The binder covers a surface built from two helical stretches of its target and the loops beside them, where lysines and acidic side chains surround a small hydrophobic patch. The target is a bacterial Xre family protein, the antitoxin component of a toxin-antitoxin system, and the binder is a 122-residue nanobody.

Target sequence: MIKSELLRKKIDESGYKQSFIAKSIELTPCGLRLKISNKNEFKASEIMKLSELLSISKEERDLIFFD

Starting nanobody: QVQLQESGGGLVQAGGSLRLSCAASGTISNIRFMGWYRQAPGKERELVAGILSAGGTGYADSVKGRFTISRDNAKNTVYLQMNSLKPEDTAVYYCAVVLRSRYNPRGFEDYWGQGTQVTVSS

Predicted structure:
Amino acid sequence: MIKSELLRKKIDESGYKQSFIAKSIELTPCGLRLKISNKNEFKASEIMKLSELLSISKEERDLIFFD
Amino acid sequence: QVQLQESGGGLVQAGGSLRLSCAASGTISNIRFMGWYRQAPGKERELVAGILSAGGTGYADSVKGRFTISRDNAKNTVYLQMNSLKPEDTAVYYCAVVLRSRYNPRGFEDYWGQGTQVTVSS
């Protein structure tokens, strides 16, 4: 499970709409919403694309995505 | 550059408490992450707790409800309050601090403490 609150804060700080983020990592808006809410898991490639888009460091990834 | 001074480790009985401190000094700007990792003998290093720049905190499931991370921004110091300690918490605890690079805006600078031993006896 990911830390949804922390990821939502990163998204809010970016100023990007969720639809833009979804497109950028090759998901539908619904698909992204389900993953943010822990209904589906993120793939490793999606986590890396999010990290580039949102400027997320390795340690921040460890906290948000990996436990 | 940046130096990290860790303190607060030691030997404690199960059920006891310890408070770890990590003070960052030197050229410090744009802190993205402050937190704690631990490594027990024969195991891989694992994230214990962290604080993001916006103040959001997170914990490993194994310590949730027992450990509390906090930060004193004026002192650039992060604390880990460890309550209800178990023998399984025995490890070397490492402080980690991540800064946004001033010279490469897409880059990060990672700093690690030398580690402090925490030993929990039954």

Structures and outcomes alike are computed rather than measured, with each effect drawn from a comparison of predicted interfaces. Numbering runs sequentially along each chain and follows no antibody scheme. Each step mutates the baseline, meaning the best design so far.

## Step 1: L52V

L52V gives a nanobody predicted to bind more loosely than the starting design. In CDR2, leucine rests against target L6, E60, L63 and I64, whereas valine reaches only E60. The shorter side chain probably leaves the hydrophobic patch underfilled, and L52 stays.

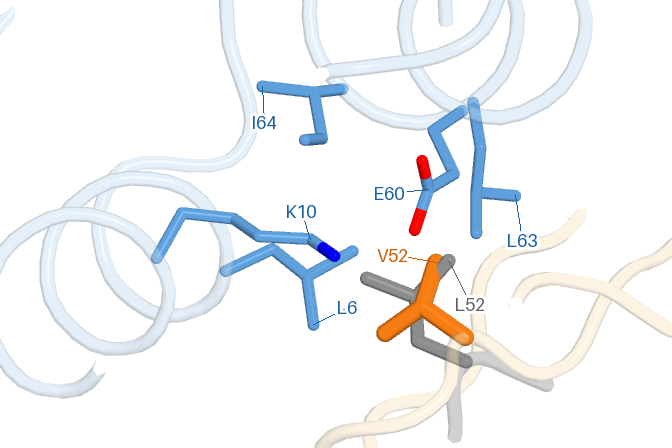
L52V near target L6, K10, E60, L63 and I64, with the old side chain gray, the new one orange and target residues blue. In every panel, a dashed line is a polar contact in that particular model; the discussion ignores those that don't recur across predictions.

## Step 2: R32N

R32N yields a binder expected to grip the target more firmly. The CDR1 arginine forms a salt bridge with target E60 and a hydrogen bond to the S55 backbone, but sits near the positive K10. Neutral asparagine hydrogen-bonds to S57 and E60, plausibly relieving that repulsion.

Nearby, binder S53 gains hydrogen bonds to target K10 and E13, and binder L52 meets K10, although binder F33 loses touch with target L63. R32N enters the baseline.

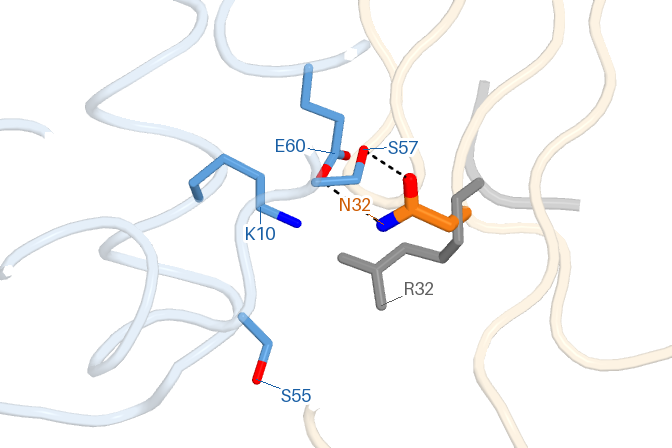
R32N with target K10, S55, S57 and E60.

## Step 3: F33N

For F33N, the predicted outcome is a large loss of affinity. The CDR1 phenylalanine lies against target E59 and E60, and with asparagine the nanobody cannot be placed reliably. The ring likely supplies a broad packing surface that a small amide lacks. F33 stays.

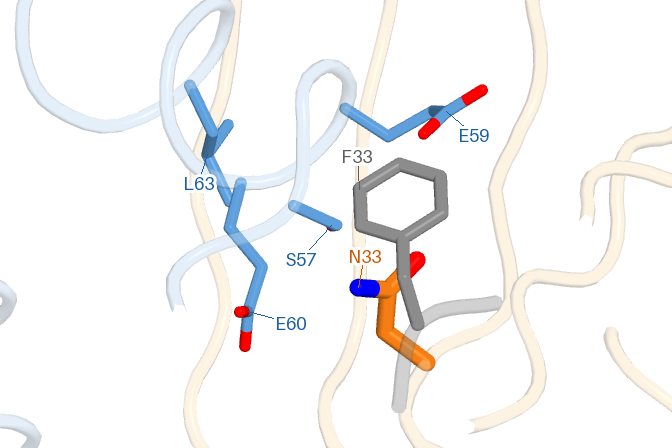
F33N laid onto the earlier design's pose, beside target S57, E59, E60 and L63.

## Step 4: G58S/R106S

After G58S/R106S, modelled binding deteriorates sharply. G58 in CDR2 only grazes target K3, L6 and L63, and R106 in CDR3 only grazes E52. The variant has no dependable pose, and such light contacts do not explain why or show which mutation is responsible. Neither is kept.

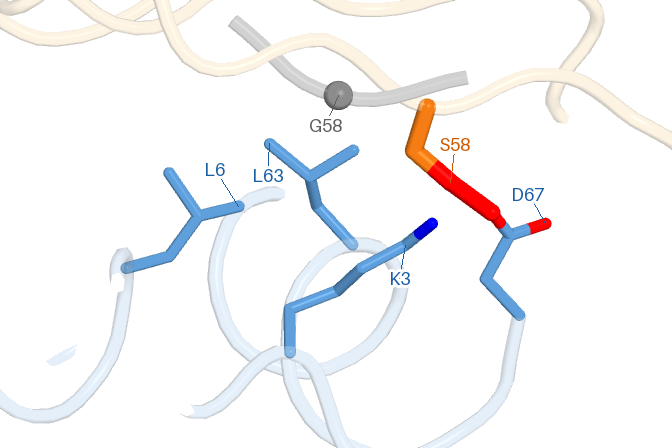
G58S with target K3, L6, L63 and D67.

## Step 5: N104D

For this binder, N104D is predicted to be binding-neutral. Neither side chain at this CDR3 position makes lasting contact with the target, so the added charge probably has little to act on. The baseline is unchanged.

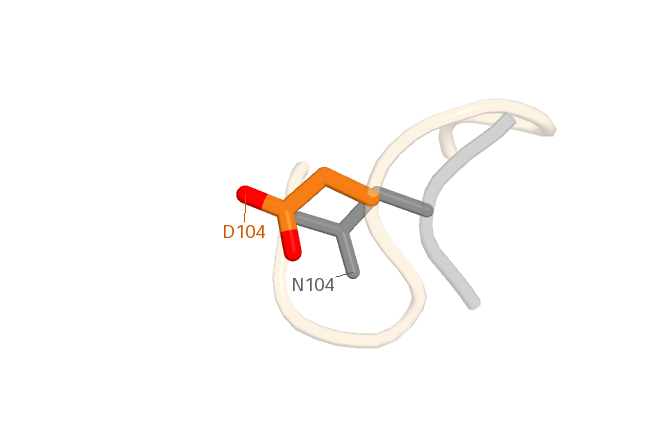
N104D, with no target residue close enough to draw.

## Step 6: L52E/G55A

The computed call for L52E/G55A is a large loss. In CDR2, L52 nestles among target L6, K10, E60, L63 and I64, while G55 has no stable partner. The variant finds no convincing placement. Burying a carboxylate near E60 is a plausible cause, but the loss of glycine's flexibility may also matter. Both mutations are dropped.

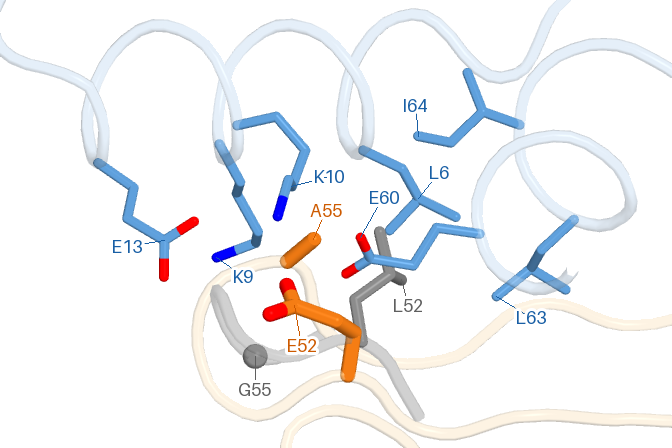
L52E/G55A laid onto the earlier pose, near target L6, K10, E60, L63 and I64.

## Step 7: R100Y

R100Y gives a nanobody predicted to bind more tightly than the baseline. The CDR3 arginine merely brushes target S55, whereas tyrosine hydrogen-bonds to target K10. As at binder position 32, a neutral polar group seems to suit the surroundings of this lysine better than a positive charge. R100Y is carried forward.

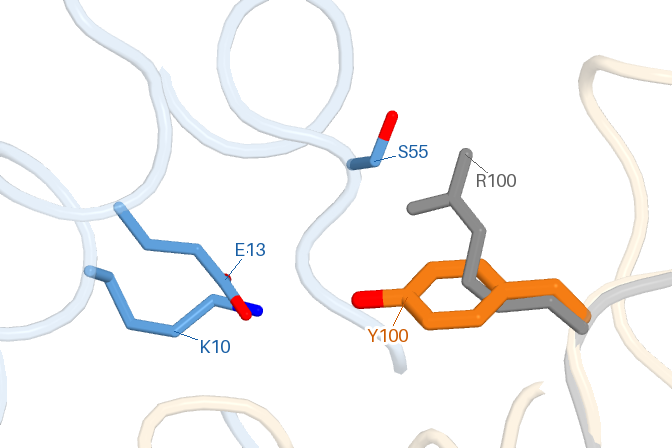
R100Y with target K10, E13 and S55.

## Step 8: S53Y

S53Y yields a binder expected to hold the target less firmly. The CDR2 serine hydrogen-bonds to target K10, E13 and E60, and also makes a backbone hydrogen bond with E60. Tyrosine only skims E13 and E60, while binder L52 loses target I64 and binder A54 loses target K9. The ring probably carries its hydroxyl too far out for this compact network. S53 stays.

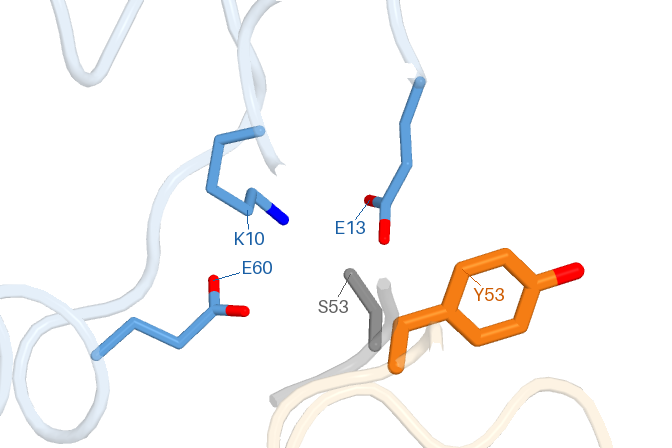
S53Y with target K10, E13 and E60.

## Step 9: F33N/S53Y

For F33N/S53Y, the prediction is a steep fall in affinity. The pair removes both the ring lying on target E59 and E60 and the serine bonded to K10, E13 and E60, and no reliable complex emerges. Each mutation is unfavorable alone, and neither rescues the other. The baseline stands.

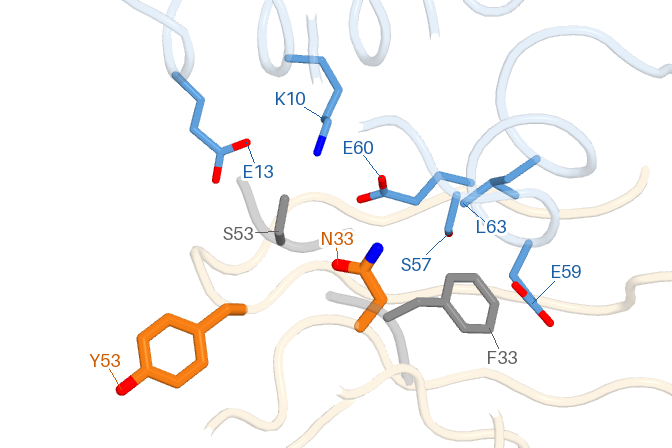
F33N/S53Y laid onto the earlier pose, near target K10, E13, E59 and E60.

## Step 10: D110S

After D110S, modelled binding remains comparable. The CDR3 aspartate lies near the like-charged target E59, and serine replaces that pairing with a hydrogen bond. The exchange looks attractive, but water may already screen the repulsion and compete for the new bond. D110S is not adopted.

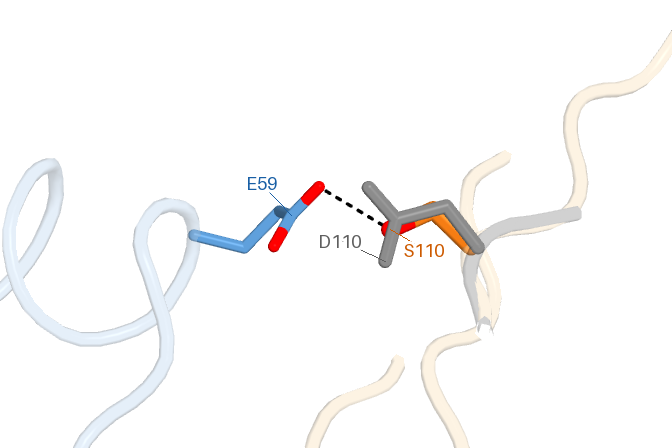
D110S with target E59.

## Step 11: N32S/S53P

N32S/S53P is predicted to hinder binding severely. Serine at 32 preserves the hydrogen bonds to target S57 and E60, though not the packing against E60. Proline at 53, with neither a hydroxyl nor a backbone NH, makes no lasting contact. Binder L52 also loses target K10, and binder A54 its packing against target E13. The contacts point toward proline as the cause, but neither mutation is tested alone. Both are dropped.

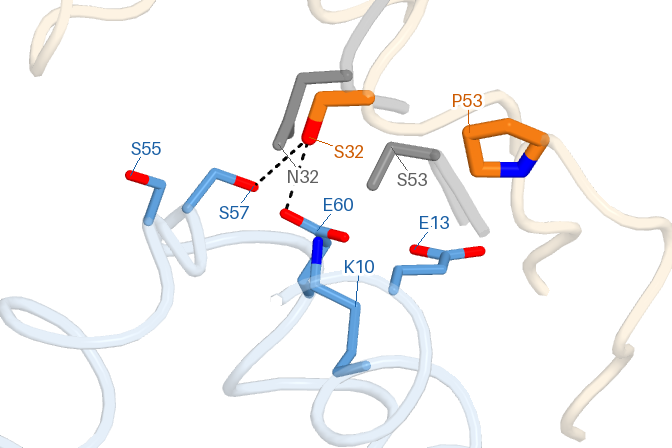
N32S/S53P with target K10, E13, S55, S57 and E60.

## Step 12: F33I

The computed call for F33I is a large loss. Without the ring against target E59 and E60, the nanobody again has no trustworthy pose. Since isoleucine fares poorly just as asparagine does, the position seems to need phenylalanine's size or flat shape beyond simple hydrophobicity. F33 remains.

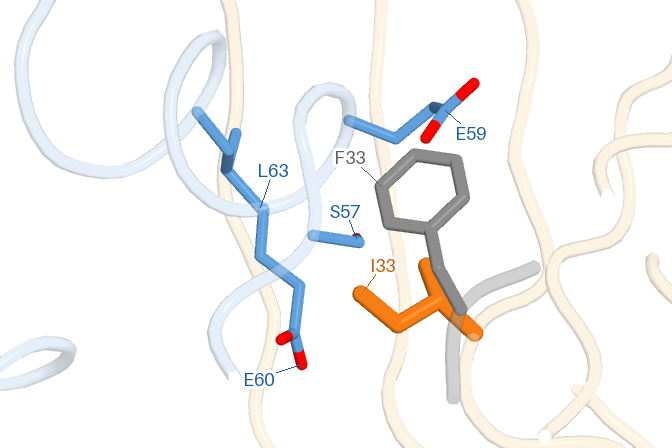
F33I laid onto the earlier pose, beside target S57, E59, E60 and L63.

## Step 13: L52I/D110A

L52I/D110A gives a nanobody predicted to bind more tightly than the baseline. Isoleucine keeps contact with target L6, K10 and E60 but gives up L63 and I64. Alanine removes the negative charge near target E59 and scarcely reaches that residue.

The contacts do not clearly explain the gain. The neutral result for D110S suggests that charge removal alone is not enough, but neither mutation is isolated. Both join the baseline.

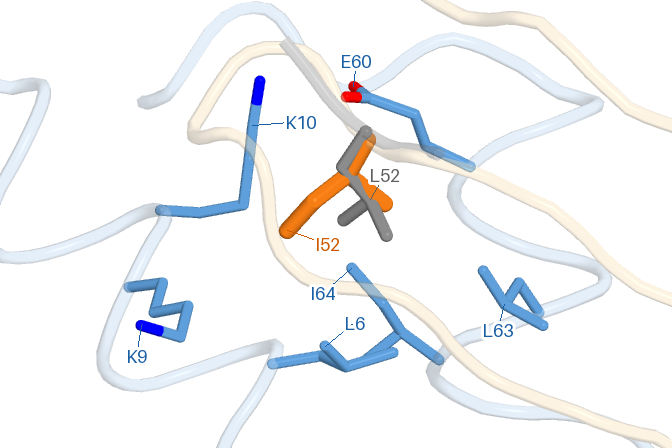
L52I with target L6, K9, K10, E60, L63 and I64.

## Step 14: N32R

N32R yields a binder expected to grip far less firmly. The restored arginine forms a salt bridge with target E13 and bonds to the S55 backbone, but forfeits the hydrogen bonds to S57 and E60 and again approaches K10. Binder R106 also loses a salt bridge with target E52. The new ion pair apparently cannot repay these costs, so N32 stays.

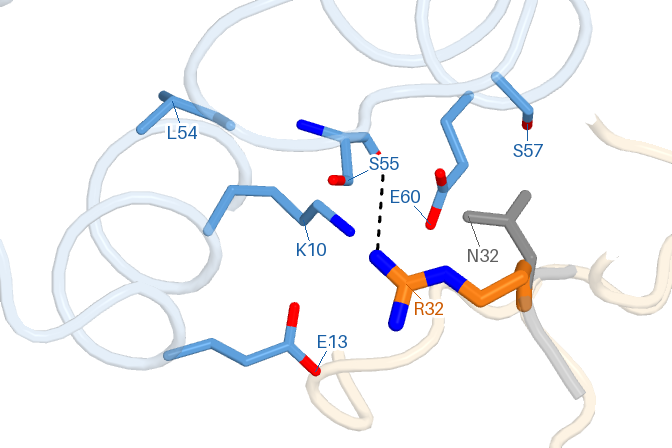
N32R with target K10, E13, S55, S57 and E60.

## Step 15: S53Y/A54Q

For S53Y/A54Q, the predicted outcome is a loss of affinity. Tyrosine leans on target E13 but lacks serine's hydrogen bonds. Next door in CDR2, alanine fits against target K9 and E13, which glutamine only brushes. Binder F33 regains target L63. Because S53Y is unfavorable alone, the effect of A54Q is unclear. Neither is kept.

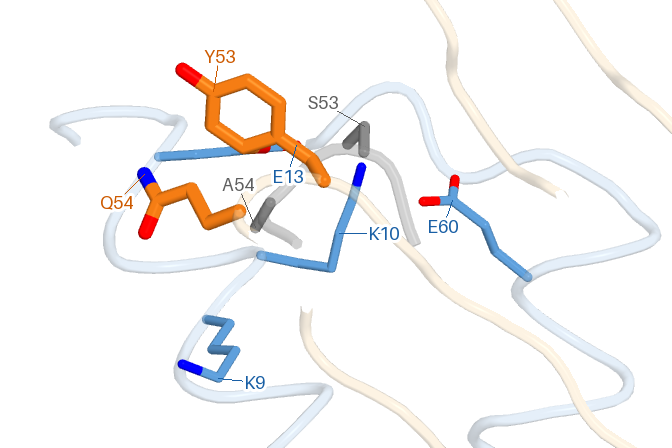
S53Y/A54Q with target K9, K10, E13 and E60.

## Step 16: A110R

After A110R, modelled binding stays about the same. Arginine lies along target E59 and forms a salt bridge with it, where alanine hardly makes contact. Together with D110S, this suggests that pairing with E59 from this position is worth little. A110 is retained.

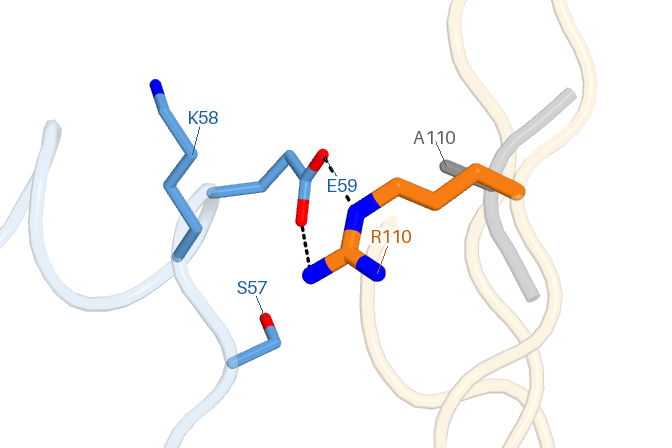
A110R with target S57, K58 and E59.

## Step 17: I52H

I52H is predicted to hinder binding greatly. Isoleucine fits against target L6, K10 and E60, while the histidine variant has no reliable placement. A flat, polar ring is probably a poor match for this partly hydrophobic site. I52 stays.

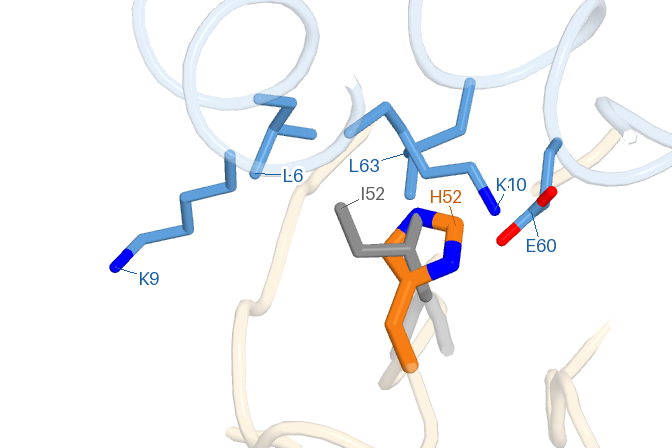
I52H laid onto the earlier pose, near target L6, K9, K10, E60 and L63.

## What this target wants

The best design overall comes from step 13 and carries R32N/L52I/R100Y/D110A. Its interface is modelled with confidence, and its predicted binding is far better than that of the starting nanobody.

Final sequence: QVQLQESGGGLVQAGGSLRLSCAASGTISNINFMGWYRQAPGKERELVAGIISAGGTGYADSVKGRFTISRDNAKNTVYLQMNSLKPEDTAVYYCAVVLYSRYNPRGFEAYWGQGTQVTVSS

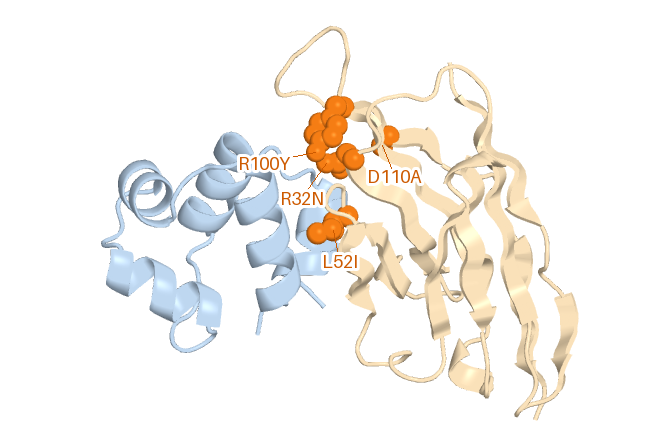
The final complex, with the target pale blue, the binder pale orange and side chains that differ from the start as orange spheres.

The predictions favor a close fit around target E60, built from binder positions 32, 33, 52 and 53. Position 32 does best with a compact, neutral asparagine that bonds to target S57 and E60, and position 33 with phenylalanine lying on E59 and E60. Position 52 favors an aliphatic side chain the size of leucine or isoleucine against target L6. Position 53 favors serine, whose small hydroxyl fits among target K10, E13 and E60.

Around this core, framework Y37 and L47 cover target E59, D62 and L63, while in CDR3, F108 rests on target S55, I56 and S57 and R106 pairs with E52. None of these is varied alone. Tyrosine is favored over arginine at binder position 100, although its bond to K10 is not among the final design's main contacts. Positions 104 and 110 appear tolerant.

The predictions argue against arginine at 32, loss of the ring at 33, a shorter or polar side chain at 52 and tyrosine at 53. They also disfavor N32S/S53P and G58S/R106S as pairs. On this highly charged surface, they reward close packing and neutral hydrogen-bonding groups more than added salt bridges.